Scientist: The target is a YdhG-like domain-containing protein from Bacteroidota, with this sequence: MKTETEKVNEFMQKFNHPLQEEMDAVREIIMKANASIGEHIKWGMPSFFYKNDMATFAPKAKKYVQIVFHKGVLLDDGSGLLEGDHPERRDAKFHNMEDVKAKQSNLGKVVNNWVKIMNQ

The starting minibinder is: DEEDEDADWLLLIGLLIMIDLDDEMDEMGLDEVLAIVKQKMSAVEEFIESEEEKEIWEKIEDEMLEQVKEEFAKR

The two are predicted to dock like this:
């Protein structure tokens, strides 16, 4: 029986996104930001959770890595990382590895804000 | 590029539907969730004109319905 992380590993190896290295880096940043974050495949894409689902990679964009924060409206820190005007969802986008590195600190803060909210 | 964009668009739409339903599913029974997923997927299908895209969409729907069943089995 495969663990959830093994299932995500298999997905990431087969997905072959044009920016797969960036996608792998974003996954690593999220998982390392807080030890309480879990991962699984849900709705066909890698998703990250603590108590409830937090964020899910989106499949469409080829020129950037996109991740959807399900309740991003609660996590917006004003840094520009979280984009959009949906009542709840927000998007984070990463155009290349330099962009991932530039956004790494704020991505980690957003993840830790989710954990804090879920503990309240 | 264009062909990839259309298929990936349908996957994104399906994903967003399920993301938006996720919290509501905790408070509903299996049959209710299955009916809502079918209803939302059918509404989107009305705007799909390509037979190839309709086949892709129906496959996405089947996968989402199976995942709903799997989620409820964990309860």
């Amino acid at each position: 029986m495969k663990t959830e992380t093994e299932k995500v590993n298999e997905f990431m190896q087969k997905f072959n996104h044009p920016l797969q290295e960036e996608m792998d880096a974003v996954r690593e940043i999220i998982m390392k930001a807080n030890a309480s974050i879990g991962e699984h495949i849900k709705w066909g894409m890698p998703s990250f959770f603590y108590k409830n689902d937090m964020a899910t990679f989106a499949p469409k964009a080829k020129k950037y890595v996109q991740i959807v924060f399900h309740k991003g409206v609660l996590l917006d820190d004003g840094s520009g990382l979280l984009e959009g005007d949906h009542p709840e969802r927000r998007d984070a986008k990463f155009h290349n590895m330099e962009d991932v590195k530039a956004k790494q600190s704020n991505l980690g803060k957003v993840v830790n804000n989710w954990v804090k909210i879920m503990n309240q | 590029d264009e062909e990839d964009e259309d298929a990936d668009w349908l996957l994104l739409i399906g994903l967003l539907i399920m993301i938006d339903l996720d919290d509501e599913m905790d408070e509903m029974g299996l049959d209710e969730v299955l009916a809502i997923v079918k209803q939302k997927m059918s509404a989107v299908e009305e705007f799909i004109e390509s037979e190839e895209e309709k086949e892709i969409w129906e496959k996405i729907e089947d996968e989402m319905l199976e995942q709903v069943k799997e989620e409820f089995a964990k309860r």

Colleague: All structures and binding effects here are computed predictions, not laboratory measurements.

Scientist: In the binder's first helix, D8 lies against target K60 and forms a salt bridge with target K62. What does D8N do?

Colleague: Predicted binding is about the same, so the parent sequence stays. The neutral asparagine loses the salt bridge and only grazes target P59 and K60, which suggests that this charge pair contributes little.

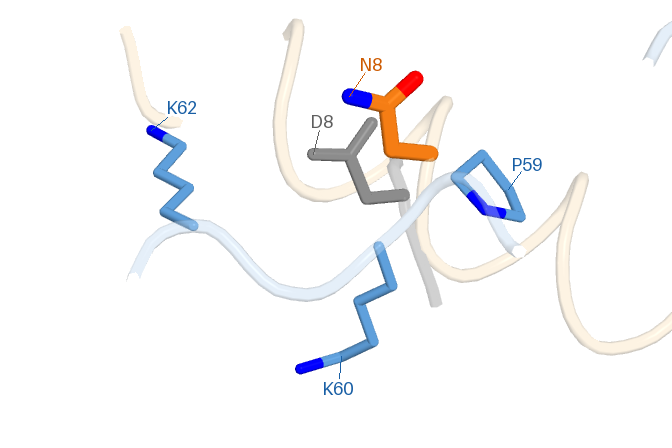
D8N near target P59, K60 and K62, with the old side chain gray, the new one orange and target residues blue. Here and below, any dashes link polar atoms that lie close in one sampled model; the description keeps to bonds found in a majority of the models.

Scientist: What about D8I, putting a hydrophobic side chain beside those lysines?

Colleague: The modelled interface is essentially as good as before, and D8 stays. Isoleucine rests against target P59 and K60, so the position seems to tolerate quite different chemistry.

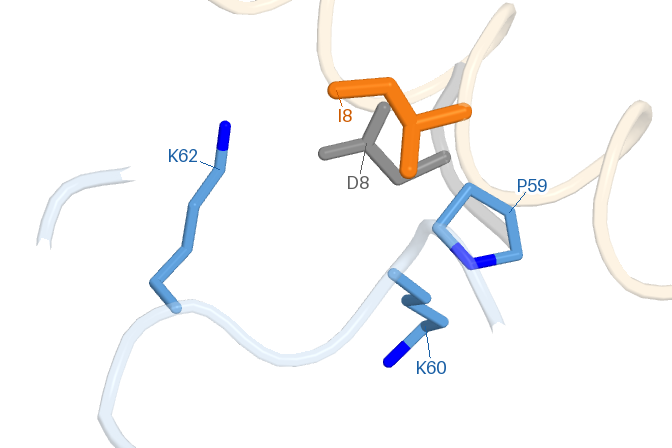
D8I beside target P59, K60 and K62.

Scientist: In the binder's third helix, Q67 touches target W43 and hydrogen-bonds to its backbone. How does Q67R fare?

Colleague: It is predicted to bind worse and is dropped. Arginine keeps both interactions, so the contacts don't explain the decline.

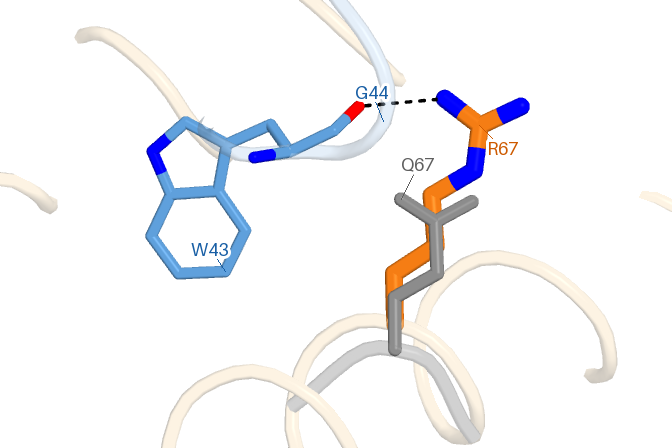
Q67R by target W43 and G44, with the old binder laid onto the new pose.

Scientist: Binder W9 leans on target K60, and binder M64 on target W43. What happens with W9F+M64P?

Colleague: The modelled interface deteriorates sharply, and the mutant cannot be placed reliably on the target. Proline lacks the backbone hydrogen a helix needs and may disrupt the third helix, but its effect can't be separated from that of W9F.

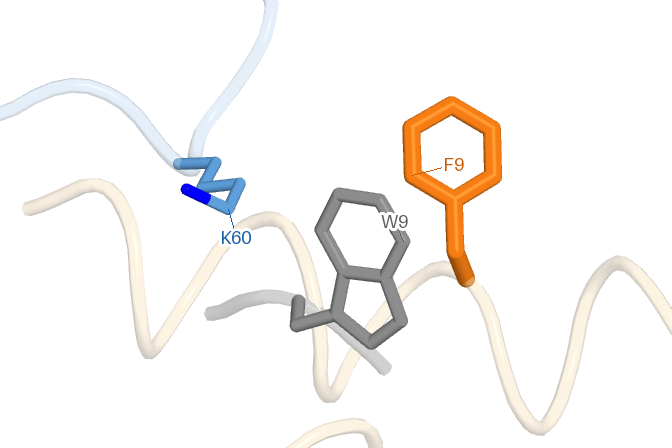
W9F by target K60, with the mutant laid onto the earlier design's pose.

Scientist: D8E+L16N changes the binder's aspartate near target K60 and K62, along with a leucine that meets target V68 and R89. What is the result?

Colleague: This mutant is expected to be a much weaker binder, and no dependable binding arrangement emerges. Losing the leucine's hydrophobic contact is a plausible cause, though this pair alone can't establish it.

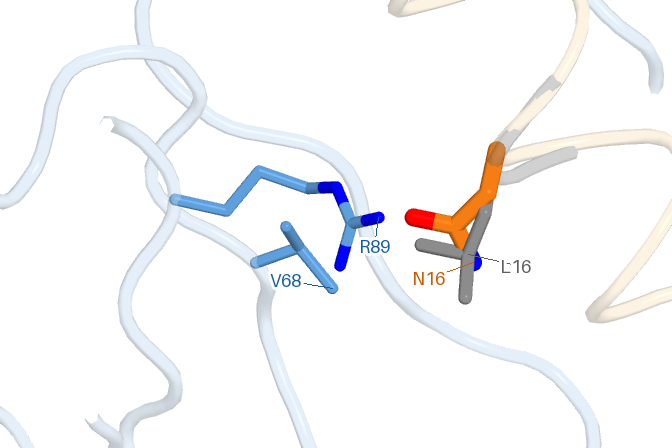
L16N by target V68 and R89, with the mutant laid onto the earlier design's pose.

Scientist: And D4E+Q67E? Binder D4 just brushes target K62, while Q67 holds target W43.

Colleague: Together they are expected neither to help nor to hurt, and neither is kept. Binder E4 has no lasting contact with the target. E67 preserves the packing and backbone hydrogen bond with target W43, probably because glutamate is shaped much like glutamine.

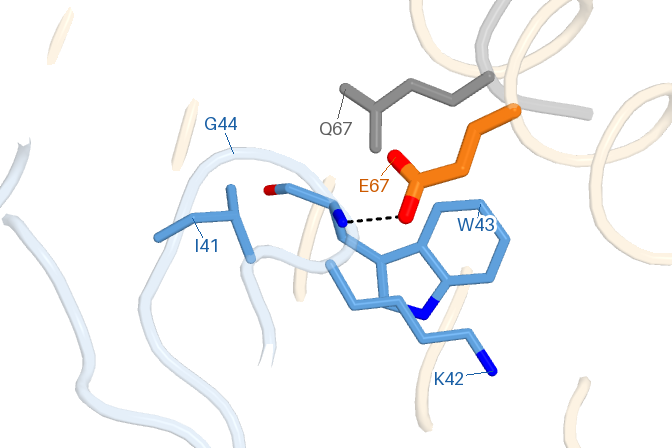
Q67E alongside target I41, K42, W43 and G44.

Scientist: Binder D22 forms a salt bridge with target K42 but sits near the negative target D53. Binder E71 also touches that lysine. What does D22W+E71Q do?

Colleague: It is predicted to impair binding severely. Yet the tryptophan contacts target K42, W43, D53 and H70 and hydrogen-bonds to D53, while Q71 touches target K42 and W43. Removing both acids near the lysine may cost more than the added packing returns.

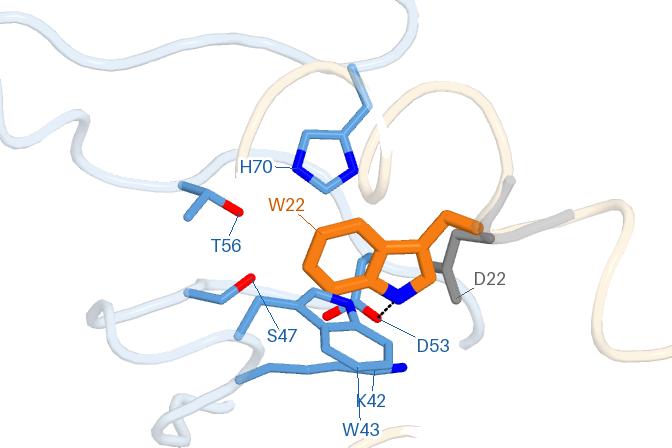
D22W among target K42, W43, S47, D53, T56 and H70.

Scientist: Binder M18 and M64 both lie against target W43. What about M18Y+M64V?

Colleague: The pair is expected to hurt badly, and it leaves the binder's placement uncertain. Flexible methionines may fit around the tryptophan better than a rigid ring and a short, branched side chain, though either replacement could be responsible.

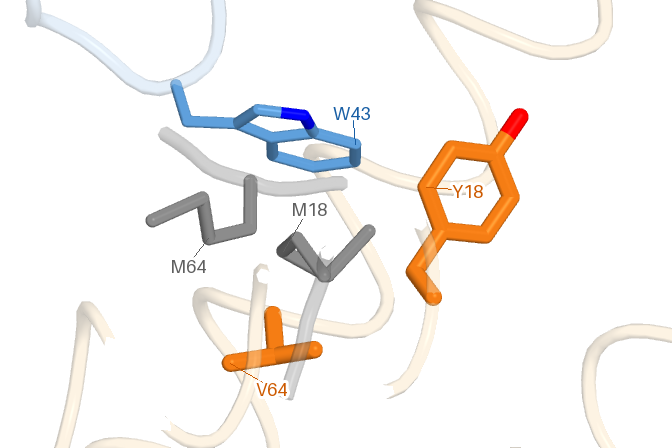
M18Y+M64V around target W43.

Scientist: What does D8E do alone, lengthening the acid next to target K60 and K62?

Colleague: Predicted binding hardly changes, so the parent sequence is still the starting one. Glutamate keeps the salt bridge to target K62, while binder D22 loses its bridge to target K42. This points to L16N, alone or in combination, as the trouble in D8E+L16N.

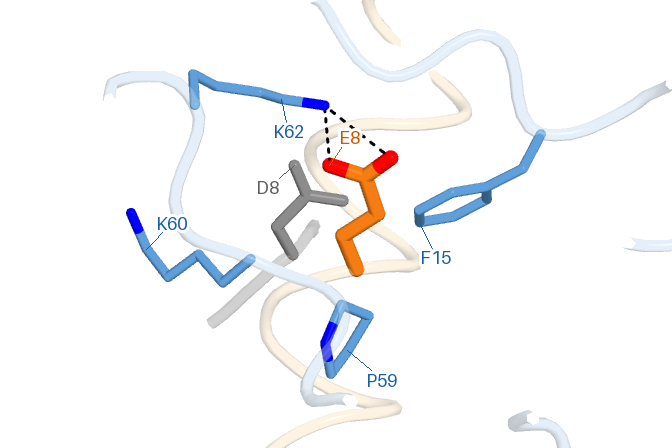
D8E with target F15, P59, K60 and K62.

Scientist: Binder D26, in the first helix, makes no consistent contact with the target. What follows from reversing its charge with D26K?

Colleague: The modelled interface improves, and this mutant becomes the parent sequence. The lysine hydrogen-bonds to target N52, although binder L12 loses contact with target K60 and binder D22 loses its bridge to target K42. The longer reach probably helps, as may a positive charge on this very acidic stretch of the binder.

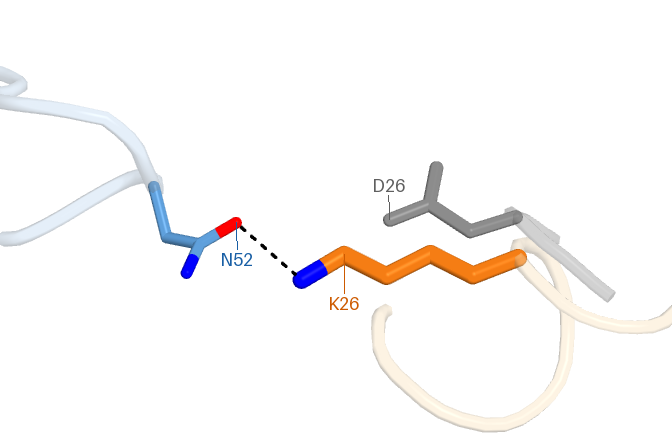
D26K next to target N52.

Scientist: That leaves binder D22 near the like charge of target D53, without its salt bridge. How does D22S fare?

Colleague: It is predicted to bind far worse, with no trustworthy placement on the target. The aspartate apparently supplies something that the small, neutral serine cannot, but its contacts don't reveal what.

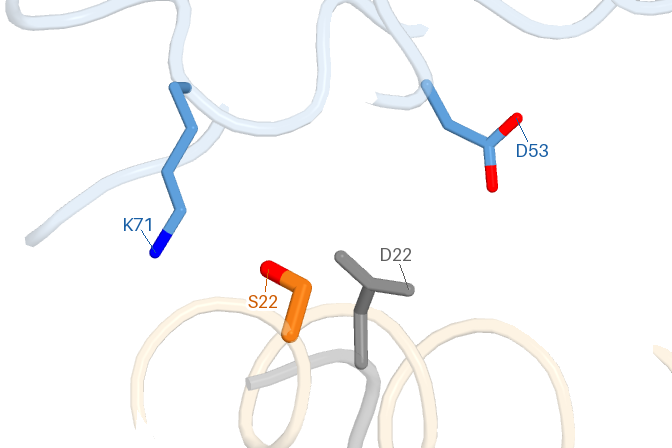
D22S with target D53 and K71.

Scientist: What about M64L, at one of the binder methionines touching target W43?

Colleague: Predicted binding holds steady, and M64 stays. Leucine also sits against that tryptophan, so a helix-friendly hydrophobic residue of similar size seems sufficient.

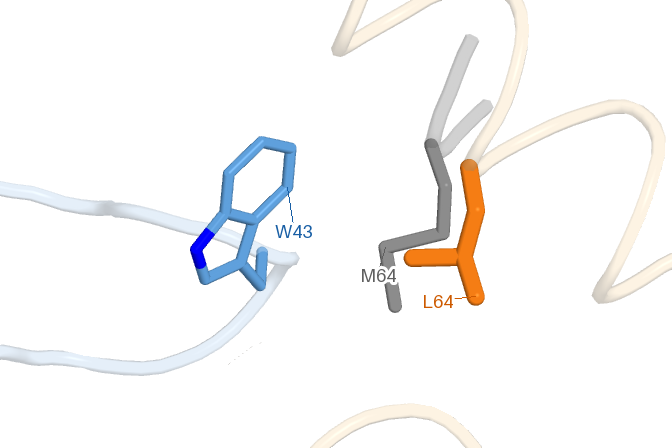
M64L beside target W43.

Scientist: Binder L12 now rests on target P59. What does the smaller, polar replacement L12S do?

Colleague: It is predicted to improve binding and joins D26K in the parent sequence. Serine still touches target P59 and adds a hydrogen bond to the backbone of target K60. Binder D8, W9 and L11 pick up contacts with target K62, K60 and M45 respectively, while Q67 loses its hydrogen bond to target W43. A small hydroxyl side chain may let this part of the helix settle against the target loop.

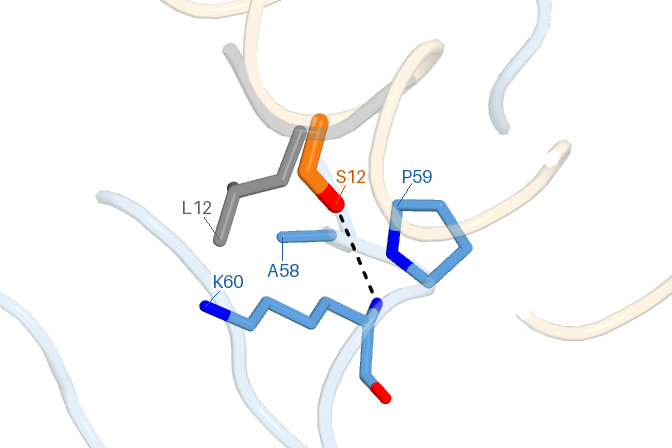
L12S near target A58, P59 and K60.

Scientist: And L16N by itself, where the binder's leucine meets target V68 and R89?

Colleague: That replacement is expected to hurt, so L16 stays. Asparagine keeps contact with target R89 but loses V68. Binder I19 gains contact with target R89 and Q67 recovers its hydrogen bond, but these apparently don't make up for lost hydrophobic cover over the valine.

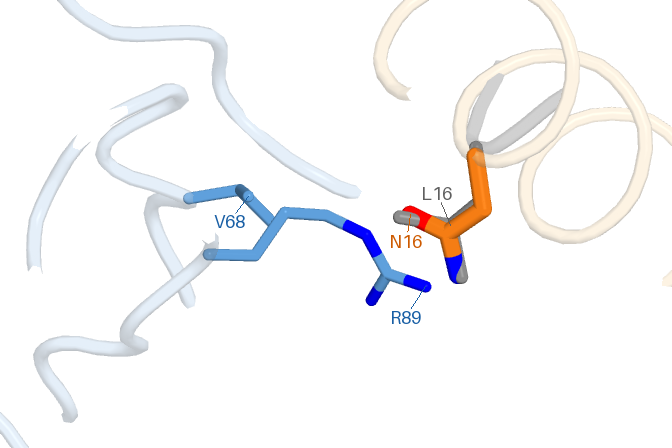
L16N with target V68 and R89.

Scientist: W9V+D22E shrinks the binder residue against target K60 and lengthens the acid near target D53. What happens?

Colleague: This mutant is expected to be a stronger binder, and both replacements enter the parent sequence. Valine maintains contact with target K60. Glutamate, though still near target D53, hydrogen-bonds to target W43 and H70. Its extra reach is a plausible explanation, but neither replacement appears alone, so the credit can't be divided.

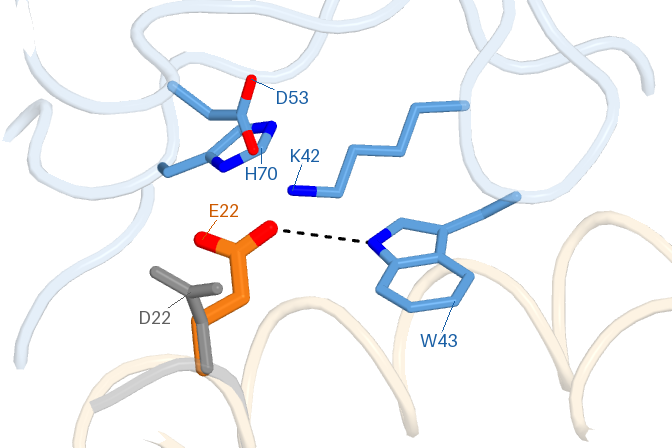
D22E among target K42, W43, D53 and H70.

Scientist: Binder E22 has those hydrogen bonds, and E71 now both touches target K42 and forms a salt bridge with it. What about E22L+E71Q?

Colleague: The modelled interface deteriorates greatly. Leucine touches target W43 and H70 without hydrogen bonds, and glutamine touches target K42 without the salt bridge. As with D22W+E71Q, packing seems a poor substitute for the acids' polar interactions, though each replacement's share is unknown.

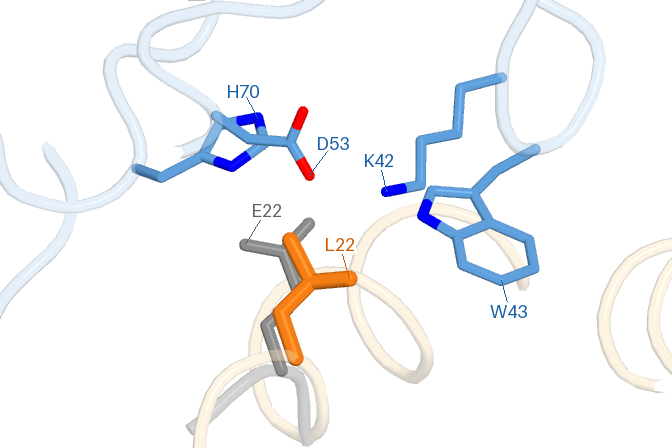
E22L with target K42, W43, D53 and H70.

Scientist: In this parent sequence, D8 contacts target P59 and K62, with a salt bridge to the lysine. What does D8N do here?

Colleague: It is predicted to bind about equally well and isn't carried forward. Asparagine keeps only the contact with target P59, while binder E5 takes over the bridge to target K62, which may cushion the loss.

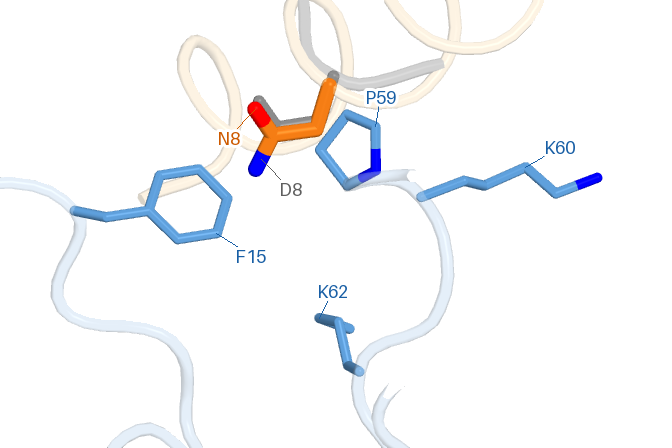
D8N near target F15, P59, K60 and K62.

Scientist: Binder Q67 now lies along target K42 and W43 and hydrogen-bonds to the backbones of target I41 and W43. What about Q67E alone?

Colleague: No real change in binding is expected, and Q67 stays. Glutamate keeps the packing and the bond to target W43 but loses the one to I41, presumably because it lacks the amide's hydrogen donor. Binder D8 also packs less against target K62. Both losses seem tolerable.

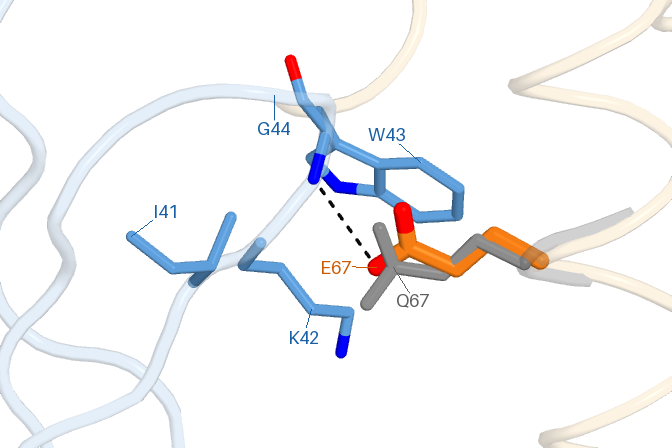
Q67E beside target I41, K42, W43 and G44.

Scientist: And E22Y, replacing the binder glutamate that hydrogen-bonds to target W43 and H70?

Colleague: It is predicted to impair binding, so E22 stays. Tyrosine lies against target D53 and makes neither hydrogen bond. Taken with the other mutants at this position, that suggests the site prefers a carboxylate despite the neighbouring negative charge.

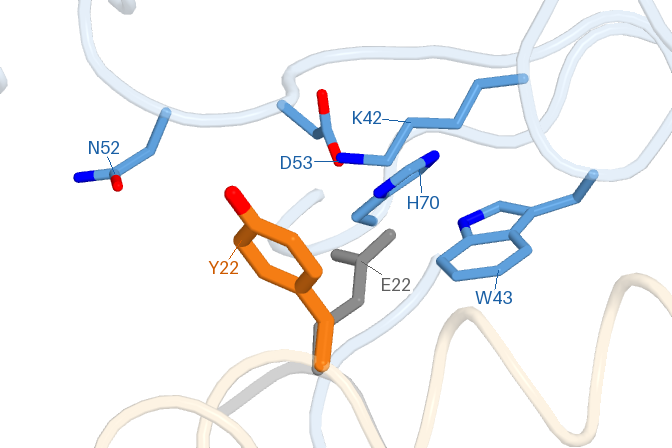
E22Y among target K42, W43, N52, D53 and H70.

Scientist: Which design comes out best overall?

Colleague: The one carrying W9V+L12S+D22E+D26K. It is predicted to bind far better than the starting design, and its interface is modelled with confidence. Its sequence is: DEEDEDADVLLSIGLLIMIDLEDEMKEMGLDEVLAIVKQKMSAVEEFIESEEEKEIWEKIEDEMLEQVKEEFAKR

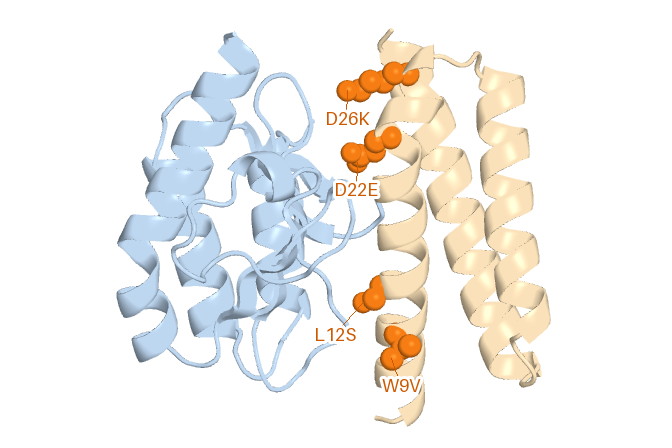
The whole final complex, with the target pale blue, the binder pale orange and the side chains of W9V+L12S+D22E+D26K as orange spheres.

Scientist: So what does this target want from a binder?

Colleague: The predictions favor a hydrophobic centre with well-placed polar groups around it. Target W43 is surrounded by binder L15, M18 and M25 from the first helix and M64, Q67 and V68 from the third. Methionine or leucine suits position 64, and glutamine or glutamate suits 67. Binder L16 and I19 cover the target's own V68, and position 16 appears to need its hydrophobic side chain.

Around that centre, they favor serine at binder position 12 to reach the backbone of target K60, and lysine at 26 to reach target N52. Position 22 seems to need an acid, with glutamate reaching target W43 and H70. Binder D20, D23 and E71 form salt bridges with target R89, K71 and K42 respectively, though no mutant isolates their value. Binder position 8 is permissive, and valine is enough at 9 when paired with E22.

The replacements to avoid are asparagine at 16, serine or tyrosine at 22, and arginine at 67. The predictions also weigh heavily against removing the acids at 22 and 71 together, and against W9F+M64P and M18Y+M64V, both of which alter the binder's pocket around target W43.